Student: What is the target, and where does the binder sit on it?

Tutor: It is a DUF5050 domain-containing protein from Bacillota. The site is a set of strands and neighbouring loops bearing both hydrophobic and charged side chains. Every structure and outcome we discuss is predicted; none is measured.

Student: The target's sequence is: MEYGKVKNISFDKNILYIGDKNIVFEDEIFQVKIEDDKIYVLLDIKPKEKLTYDDCNNVFCYSGKGRKIWQIGVRPKGNPTVYTMINFDDKYLYANDFMGRRYYIDKNTGEIQGMMIAK

The starting design, a helical minibinder of 87 residues, is: MSEVIKLLKLLFFYFGFFSNKEKFYLIYLVSREINRKMRKSPKYTLEHADEFQRLLNKFYDAVFDGAPDEEIRKIIKELIELVKSVE

This is the structural model for those sequences.
Amino acid sequence: MEYGKVKNISFDKNILYIGDKNIVFEDEIFQVKIEDDKIYVLLDIKPKEKLTYDDCNNVFCYSGKGRKIWQIGVRPKGNPTVYTMINFDDKYLYANDFMGRRYYIDKNTGEIQGMMIAK
Amino acid sequence: MSEVIKLLKLLFFYFGFFSNKEKFYLIYLVSREINRKMRKSPKYTLEHADEFQRLLNKFYDAVFDGAPDEEIRKIIKELIELVKSVE
Repeated sequence: MEYGKVKNISFDKNILYIGDKNIVFEDEIFQVKIEDDKIYVLLDIKPKEKLTYDDCNNVFCYSGKGRKIWQIGVRPKGNPTVYTMINFDDKYLYANDFMGRRYYIDKNTGEIQGMMIAK
Repeated sequence: MSEVIKLLKLLFFYFGFFSNKEKFYLIYLVSREINRKMRKSPKYTLEHADEFQRLLNKFYDAVFDGAPDEEIRKIIKELIELVKSVE
């Protein structure tokens, strides 16, 4: 998982390793995606009766130097669930839930730009 | 790892009976289990991790876009082969 400017990126359970820095999350990491100097992280949120704000907004962006850039922004319609898959193309980061919703995310701010429902 | 392959085979054969909600939930659960088991294998490399992420996204996107079941089953076969490669 090494790309051009960003090297030595790995994770184990709840710890993201960026060079010599260790970033510790309260939940296990499910996905890490690397785009240039951006490191997108999806946490695996365990089932529970009440989800917190951080549980529902379980996507983060870090720099190649290990600085937190953003946490994913608030959903416009307030669906109390978690994200289950991330990916990106040249335009957006995408964050999906298990209900078949795909949210389009601004890579620089983490703010939700739109939503699409699976066909 | 044999349990993961069994889950993937069940998904392969019964994929057409699941609703979209069920499909996305099952993809999530199976992907989560594959990730946990594969990372513990001594054969697991960075190349396996990259291929796993590529196939996961291909799988999810195919279901999201409503691809034919045959295409989706082909992706499930690729996932099975990847899991077998780290057994």

Rate glutamine in place of binder Asn57, together with methionine in place of Phe64: helps, hurts, or neutral?

Tutor: Hurts, by prediction. Both sit on helix 3. Asn57 hydrogen-bonds to target Lys33 and the Ile86 backbone, while Phe64 lies against target Arg102, Met116, Ile117 and Ala118 and makes a backbone hydrogen bond with Lys119. The mutant cannot be placed reliably on the target, so we have no new contacts to read and cannot blame either substitution alone.

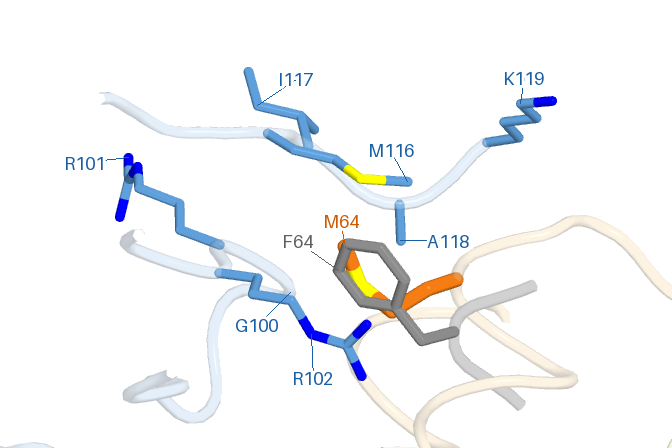
Methionine in place of binder Phe64 beside target residues 100–102 and 116–119, with the old side chain gray, the new one orange and the target blue. Here and below, any dashes link polar atoms that lie close in one sampled model; a bond that most other predictions lack is treated as absent in the text.

Student: Does binding survive isoleucine in place of binder Ser31 intact?

Tutor: Yes, predicted binding is about the same. This helix 2 serine rests against target Phe30, and so does isoleucine. Binder Asn35 also comes to touch that ring, but the extra hydrophobic bulk seems to buy nothing. We keep the starting design.

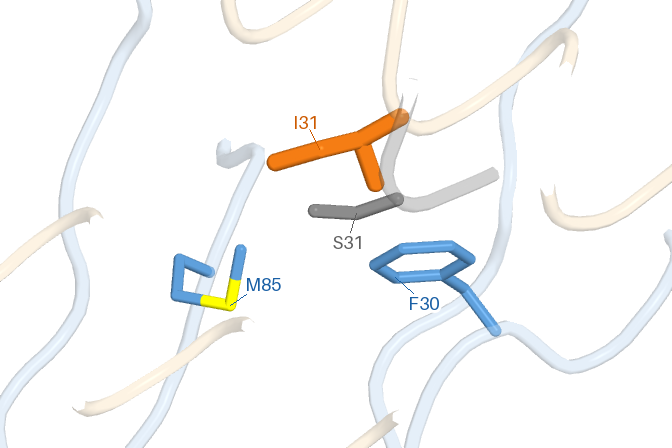
Isoleucine in place of binder Ser31, near target Phe30 and Met85.

Student: What happens if we go with lysine in place of binder Asn20 and glutamine in place of Ser31?

Tutor: Predicted binding improves greatly, making this the best design so far. On helix 2, Lys20 keeps asparagine's hydrogen bond to the target Lys119 backbone and adds packing against that residue. Binder Gln31 still touches target Phe30 and now hydrogen-bonds to its backbone, which isoleucine's side chain cannot do. Binder Asn35 bonds to that backbone too, and Arg36 gains a salt bridge with target Glu28. Longer polar side chains may reach better here, though we cannot divide the credit.

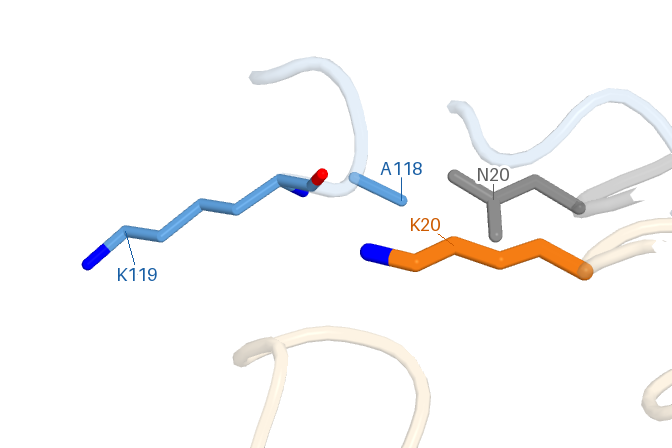
Lysine in place of binder Asn20, near target Ala118 and Lys119.

Student: Building on that, how would you rate tyrosine in place of binder Phe64?

Tutor: It hurts predicted binding badly. The binder adopts a different pose, with Tyr64 against target Glu49 and Lys50, having left the patch around Met116. Tyrosine adds only a hydroxyl, so that patch may lack room or a bonding partner for it. Phenylalanine stays.

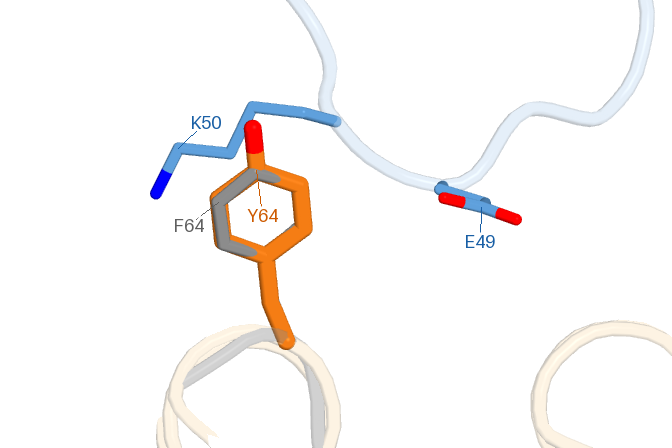
Tyrosine in place of binder Phe64, near target Glu49 and Lys50, with the old binder laid onto the new pose.

Student: Does binding survive valine in place of binder Tyr60?

Tutor: Yes, and it is predicted to improve, so valine is carried forward. On helix 3, tyrosine touches target Met85 and hydrogen-bonds to the Thr84 backbone. Valine gives up the bond but keeps the Met85 contact. Meanwhile, binder Arg32 meets target Phe30, and binder Asp65 forms a salt bridge with target Arg102. A compact hydrophobic residue may let its neighbours settle closer.

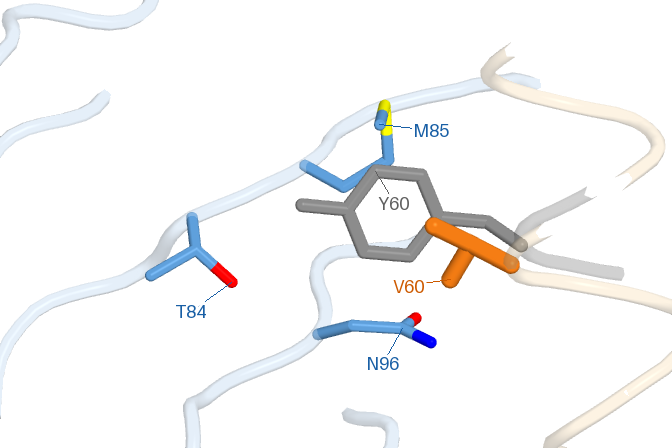
Valine in place of binder Tyr60, near target Thr84, Met85 and Asn96.

Student: What happens with tryptophan in place of binder Tyr28 and glycine in place of Leu56?

Tutor: Modelled binding gets weaker, and the mutant is set aside. Tyr28, on helix 2, touches target Phe30, Thr84 and Phe98 and hydrogen-bonds to Asp44; tryptophan retains only Phe30 and Thr84. On helix 3, Leu56 grazes target Met85, while glycine makes no lasting contact. Hydrogen bonds from binder Gln53 and Asn57 to target Gln31 and Lys33 also disappear. Either substitution could contribute.

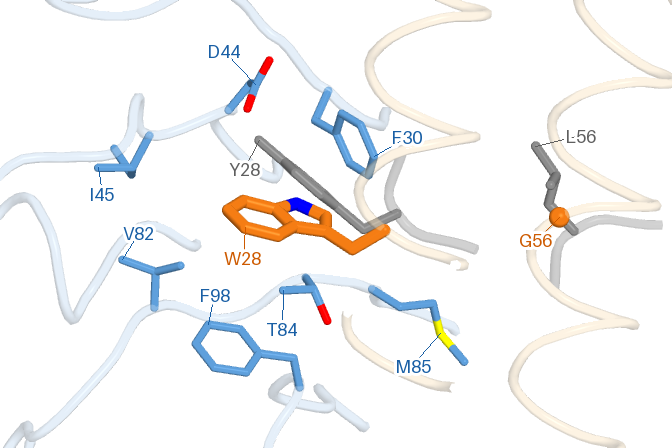
Tryptophan in place of binder Tyr28 and glycine in place of Leu56, with target residues including Phe30, Asp44, Thr84, Met85 and Phe98.

Student: Rate this binder combination: tryptophan in place of Lys20, threonine in place of Asn57 and valine in place of Phe64.

Tutor: It hurts a great deal in the prediction, so none is kept. The pose changes. Position 20 loses its bond to the target Lys119 backbone, and Thr57 keeps none of asparagine's hydrogen bonds. Val64 leaves phenylalanine's patch for target Glu49, which binder Trp20 just brushes. Losing Phe64 is a plausible cause, but this mutant does not isolate it.

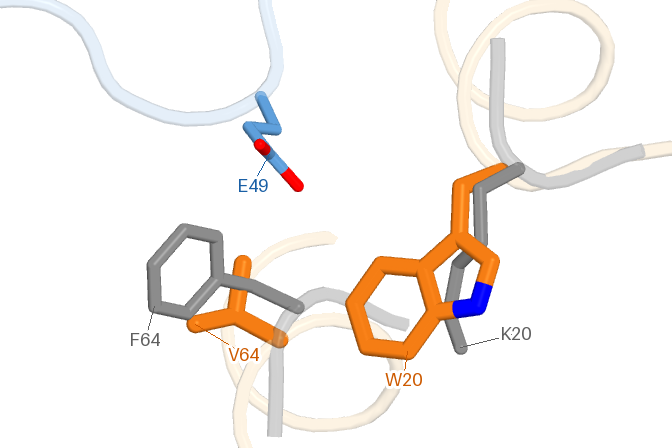
Valine in place of binder Phe64 and tryptophan in place of Lys20, near target Glu49, with the old binder laid onto the new pose.

Student: Does binding hold up with isoleucine in place of binder Val60 and arginine in place of Phe64?

Tutor: No, it is expected to weaken, and we keep neither. The binder again sits differently. Ile60 loses valine's contact with target Met85 and only skims Glu49, while binder Arg64 lies against target Glu49 and bonds to its backbone. A charged, flexible side chain probably substitutes poorly for a nonpolar ring, although isoleucine may share the blame.

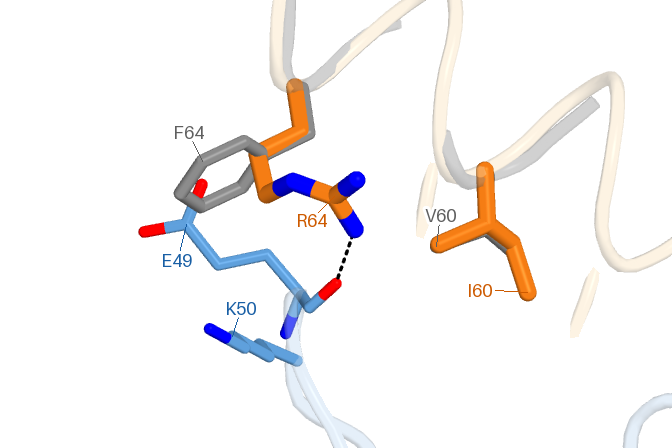
Arginine in place of binder Phe64 and isoleucine in place of Val60, near target Glu49 and Lys50, with the old binder laid onto the new pose.

Student: What happens if we go with tryptophan in place of binder Tyr28 by itself?

Tutor: Predicted binding gets much weaker, so we drop this mutant. Tryptophan keeps the contacts with target Phe30, Thr84 and Phe98 but loses the hydrogen bond to Asp44. The salt bridges from binder Arg36 and Asp65 go too, as does the bond from binder Gln53 to target Gln31. The larger ring may disturb polar contacts well beyond its own position.

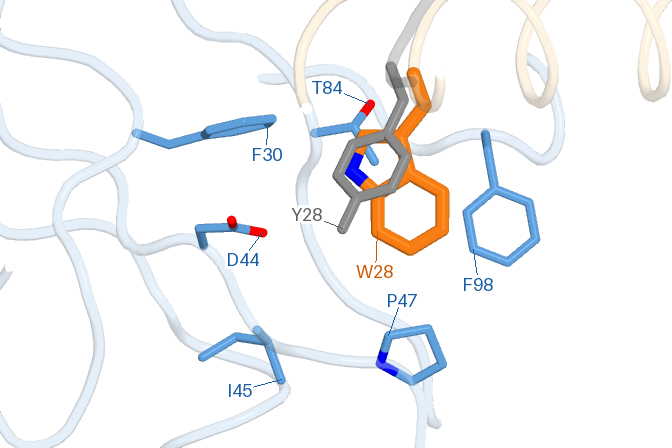
Tryptophan in place of binder Tyr28, with target residues including Phe30, Asp44, Thr84 and Phe98.

Student: Rate tryptophan in place of binder Tyr28, alanine in place of Leu46 and aspartate in place of Gln53: helps, hurts, or neutral?

Tutor: Helps, according to the prediction, and all three enter the best design so far. Trp28 now leaves target Phe30 and nestles against Pro47 and Val82 as well as Thr84 and Phe98. On helix 3, Ala46 gives up leucine's contact with target Tyr3. Binder Asp53 preserves the hydrogen bond to target Gln31 and adds a salt bridge with Lys33, which neutral glutamine cannot form. Since tryptophan alone does badly, its companions evidently matter. The new charge pair is an appealing explanation, but it is never tested separately.

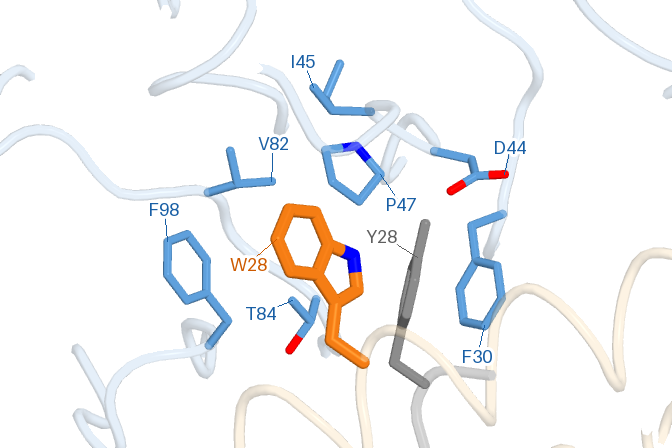
Tryptophan in place of binder Tyr28, with target residues including Pro47, Val82, Thr84 and Phe98.

Student: Does binding survive histidine in place of binder Asn35, glutamine in place of Leu56 and glutamate in place of Asp61?

Tutor: No, computed binding weakens sharply, and all are discarded. Positions 35 and 56 still touch target Phe30. On helix 3, however, Glu61 trades aspartate's salt bridge with target Arg102 for a hydrogen bond to Asn87. Binder Gln31 also loses its hold on target Phe30 and Thr84. Keeping a charge need not preserve its pairing, though any of the three could cause the decline.

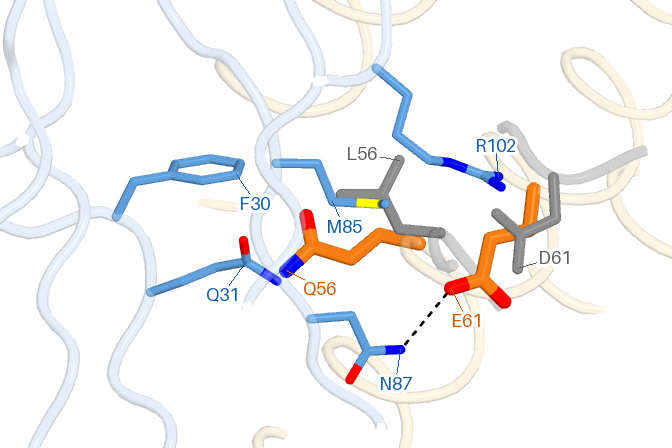
Glutamine in place of binder Leu56 and glutamate in place of Asp61, near target Phe30, Gln31, Met85, Asn87 and Arg102.

Student: What happens with aspartate in place of binder Gly66?

Tutor: Binding is predicted to get far weaker, so glycine stays. This loop residue only grazes target Lys119, and aspartate finds no steady partner. Yet two hydrogen bonds to the target's backbone vanish: binder Lys20 to target Ala118, and binder Phe64 to target Lys119. Glycine allows unusual backbone angles, so it may shape the loop in a way those bonds need.

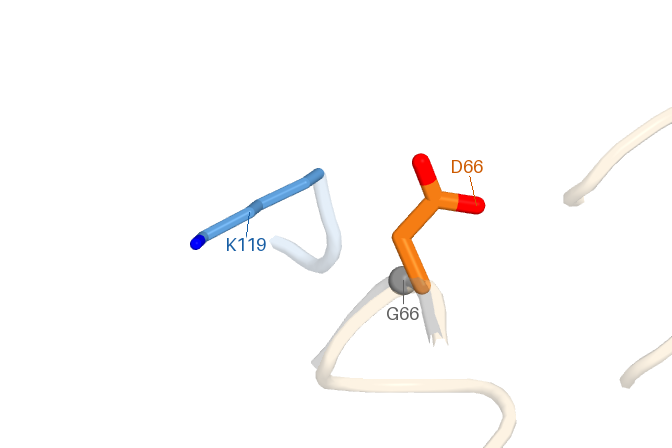
Aspartate in place of binder Gly66, near target Lys119.

Student: How do you rate glycine in place of binder Leu56 on its own?

Tutor: Neutral, as modelled. Leucine's contact with target Phe30 gives way to a faint one with Met85. Binder Asn57 gains hydrogen bonds to target Gln31, Lys33 and the Ile86 backbone, while binder Arg32 loses contact with target Lys46 and Pro47. The gains and losses may cancel. We retain leucine.

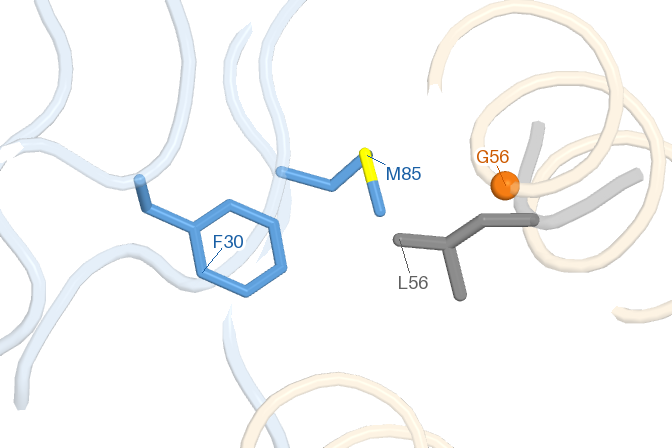
Glycine in place of binder Leu56, near target Phe30 and Met85.

Student: Does binding survive alanine in place of binder Val83 intact?

Tutor: No, the predicted loss is large, and valine stays. Neither residue makes steady target contact from this spot on helix 4, so direct contacts don't explain it. Elsewhere some contacts form and others break, including binder Phe24 with target Phe98 and binder Trp28 with target Pro47. Perhaps valine supports the fold that positions the binding helices.

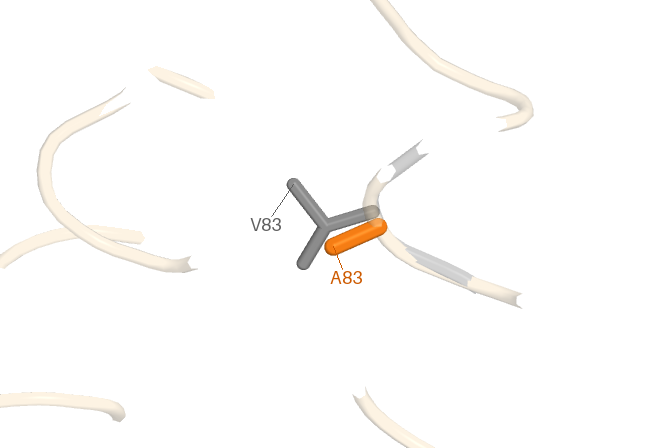
Alanine in place of binder Val83, with the old binder laid onto the new pose and no target residue close enough to draw.

Student: What happens if we go with isoleucine in place of binder Leu56?

Tutor: Nothing really; predicted binding is roughly unchanged, so leucine remains. Both side chains lean on target Phe30, and binder Asn57 picks up contacts with target Gln31, Ile86 and Asn87. Taken with the glycine result, this suggests position 56 is tolerant in this design.

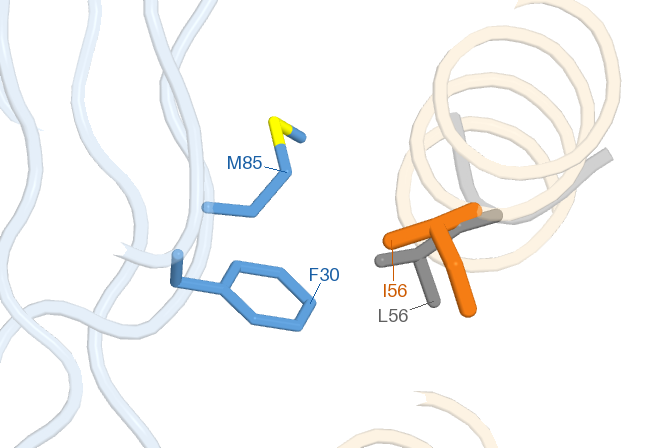
Isoleucine in place of binder Leu56, near target Phe30 and Met85.

Student: Rate glutamine in place of binder Lys23, alanine in place of Val83 and leucine in place of Val86.

Tutor: It hurts predicted binding severely, and none is kept. Position 23 is on helix 2 and the others on helix 4, all without steady target contact before or after. Still, binder Lys20 lets go of target Ala118, and binder Phe24 of target Phe98, while binder Arg32 comes near the like charge of target Lys46. Alanine at 83 is very costly alone, so it may suffice to explain this.

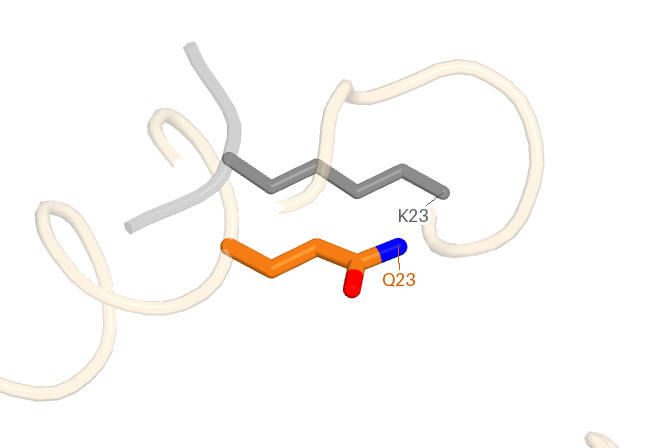
Glutamine in place of binder Lys23, with no target residue close enough to draw.

Student: Which design comes out best overall?

Tutor: The one carrying Lys20, Trp28, Gln31, Ala46, Asp53 and Val60. It is predicted to bind far better than the start, with a confidently modelled interface. Its sequence is: MSEVIKLLKLLFFYFGFFSKKEKFYLIWLVQREINRKMRKSPKYTAEHADEFDRLLNKFVDAVFDGAPDEEIRKIIKELIELVKSVE

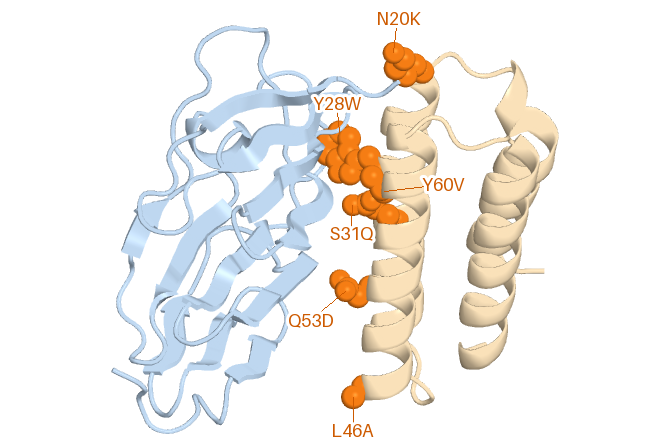
The whole final complex, with the target pale blue, the binder pale orange and side chains that differ from the start as orange spheres.

Student: So what does this target want from a binder?

Tutor: The predictions favor hydrophobic contacts from helices 2 and 3, supported by polar ones. Keep binder Phe64 against target Arg102 and Met116 through Ala118; every mutant replacing it fares worse. Compact valine at binder position 60 suits target Met85, and aromatic residues at 24, 25 and 28 cover target Phe98. Tryptophan at 28 is favored only in company with Ala46 and Asp53.

For polar contacts, they favor binder Lys20 and Gln31 together, long enough to bond to the target's backbone, and aspartates at 53 and 61 facing target Lys33 and Arg102. Binder Arg32 pairs with target Asp44, while binder position 56 offers some freedom. Avoid aspartate in place of binder Gly66 and alanine in place of Val83: both are predicted to be very costly, despite little or no contact with the target.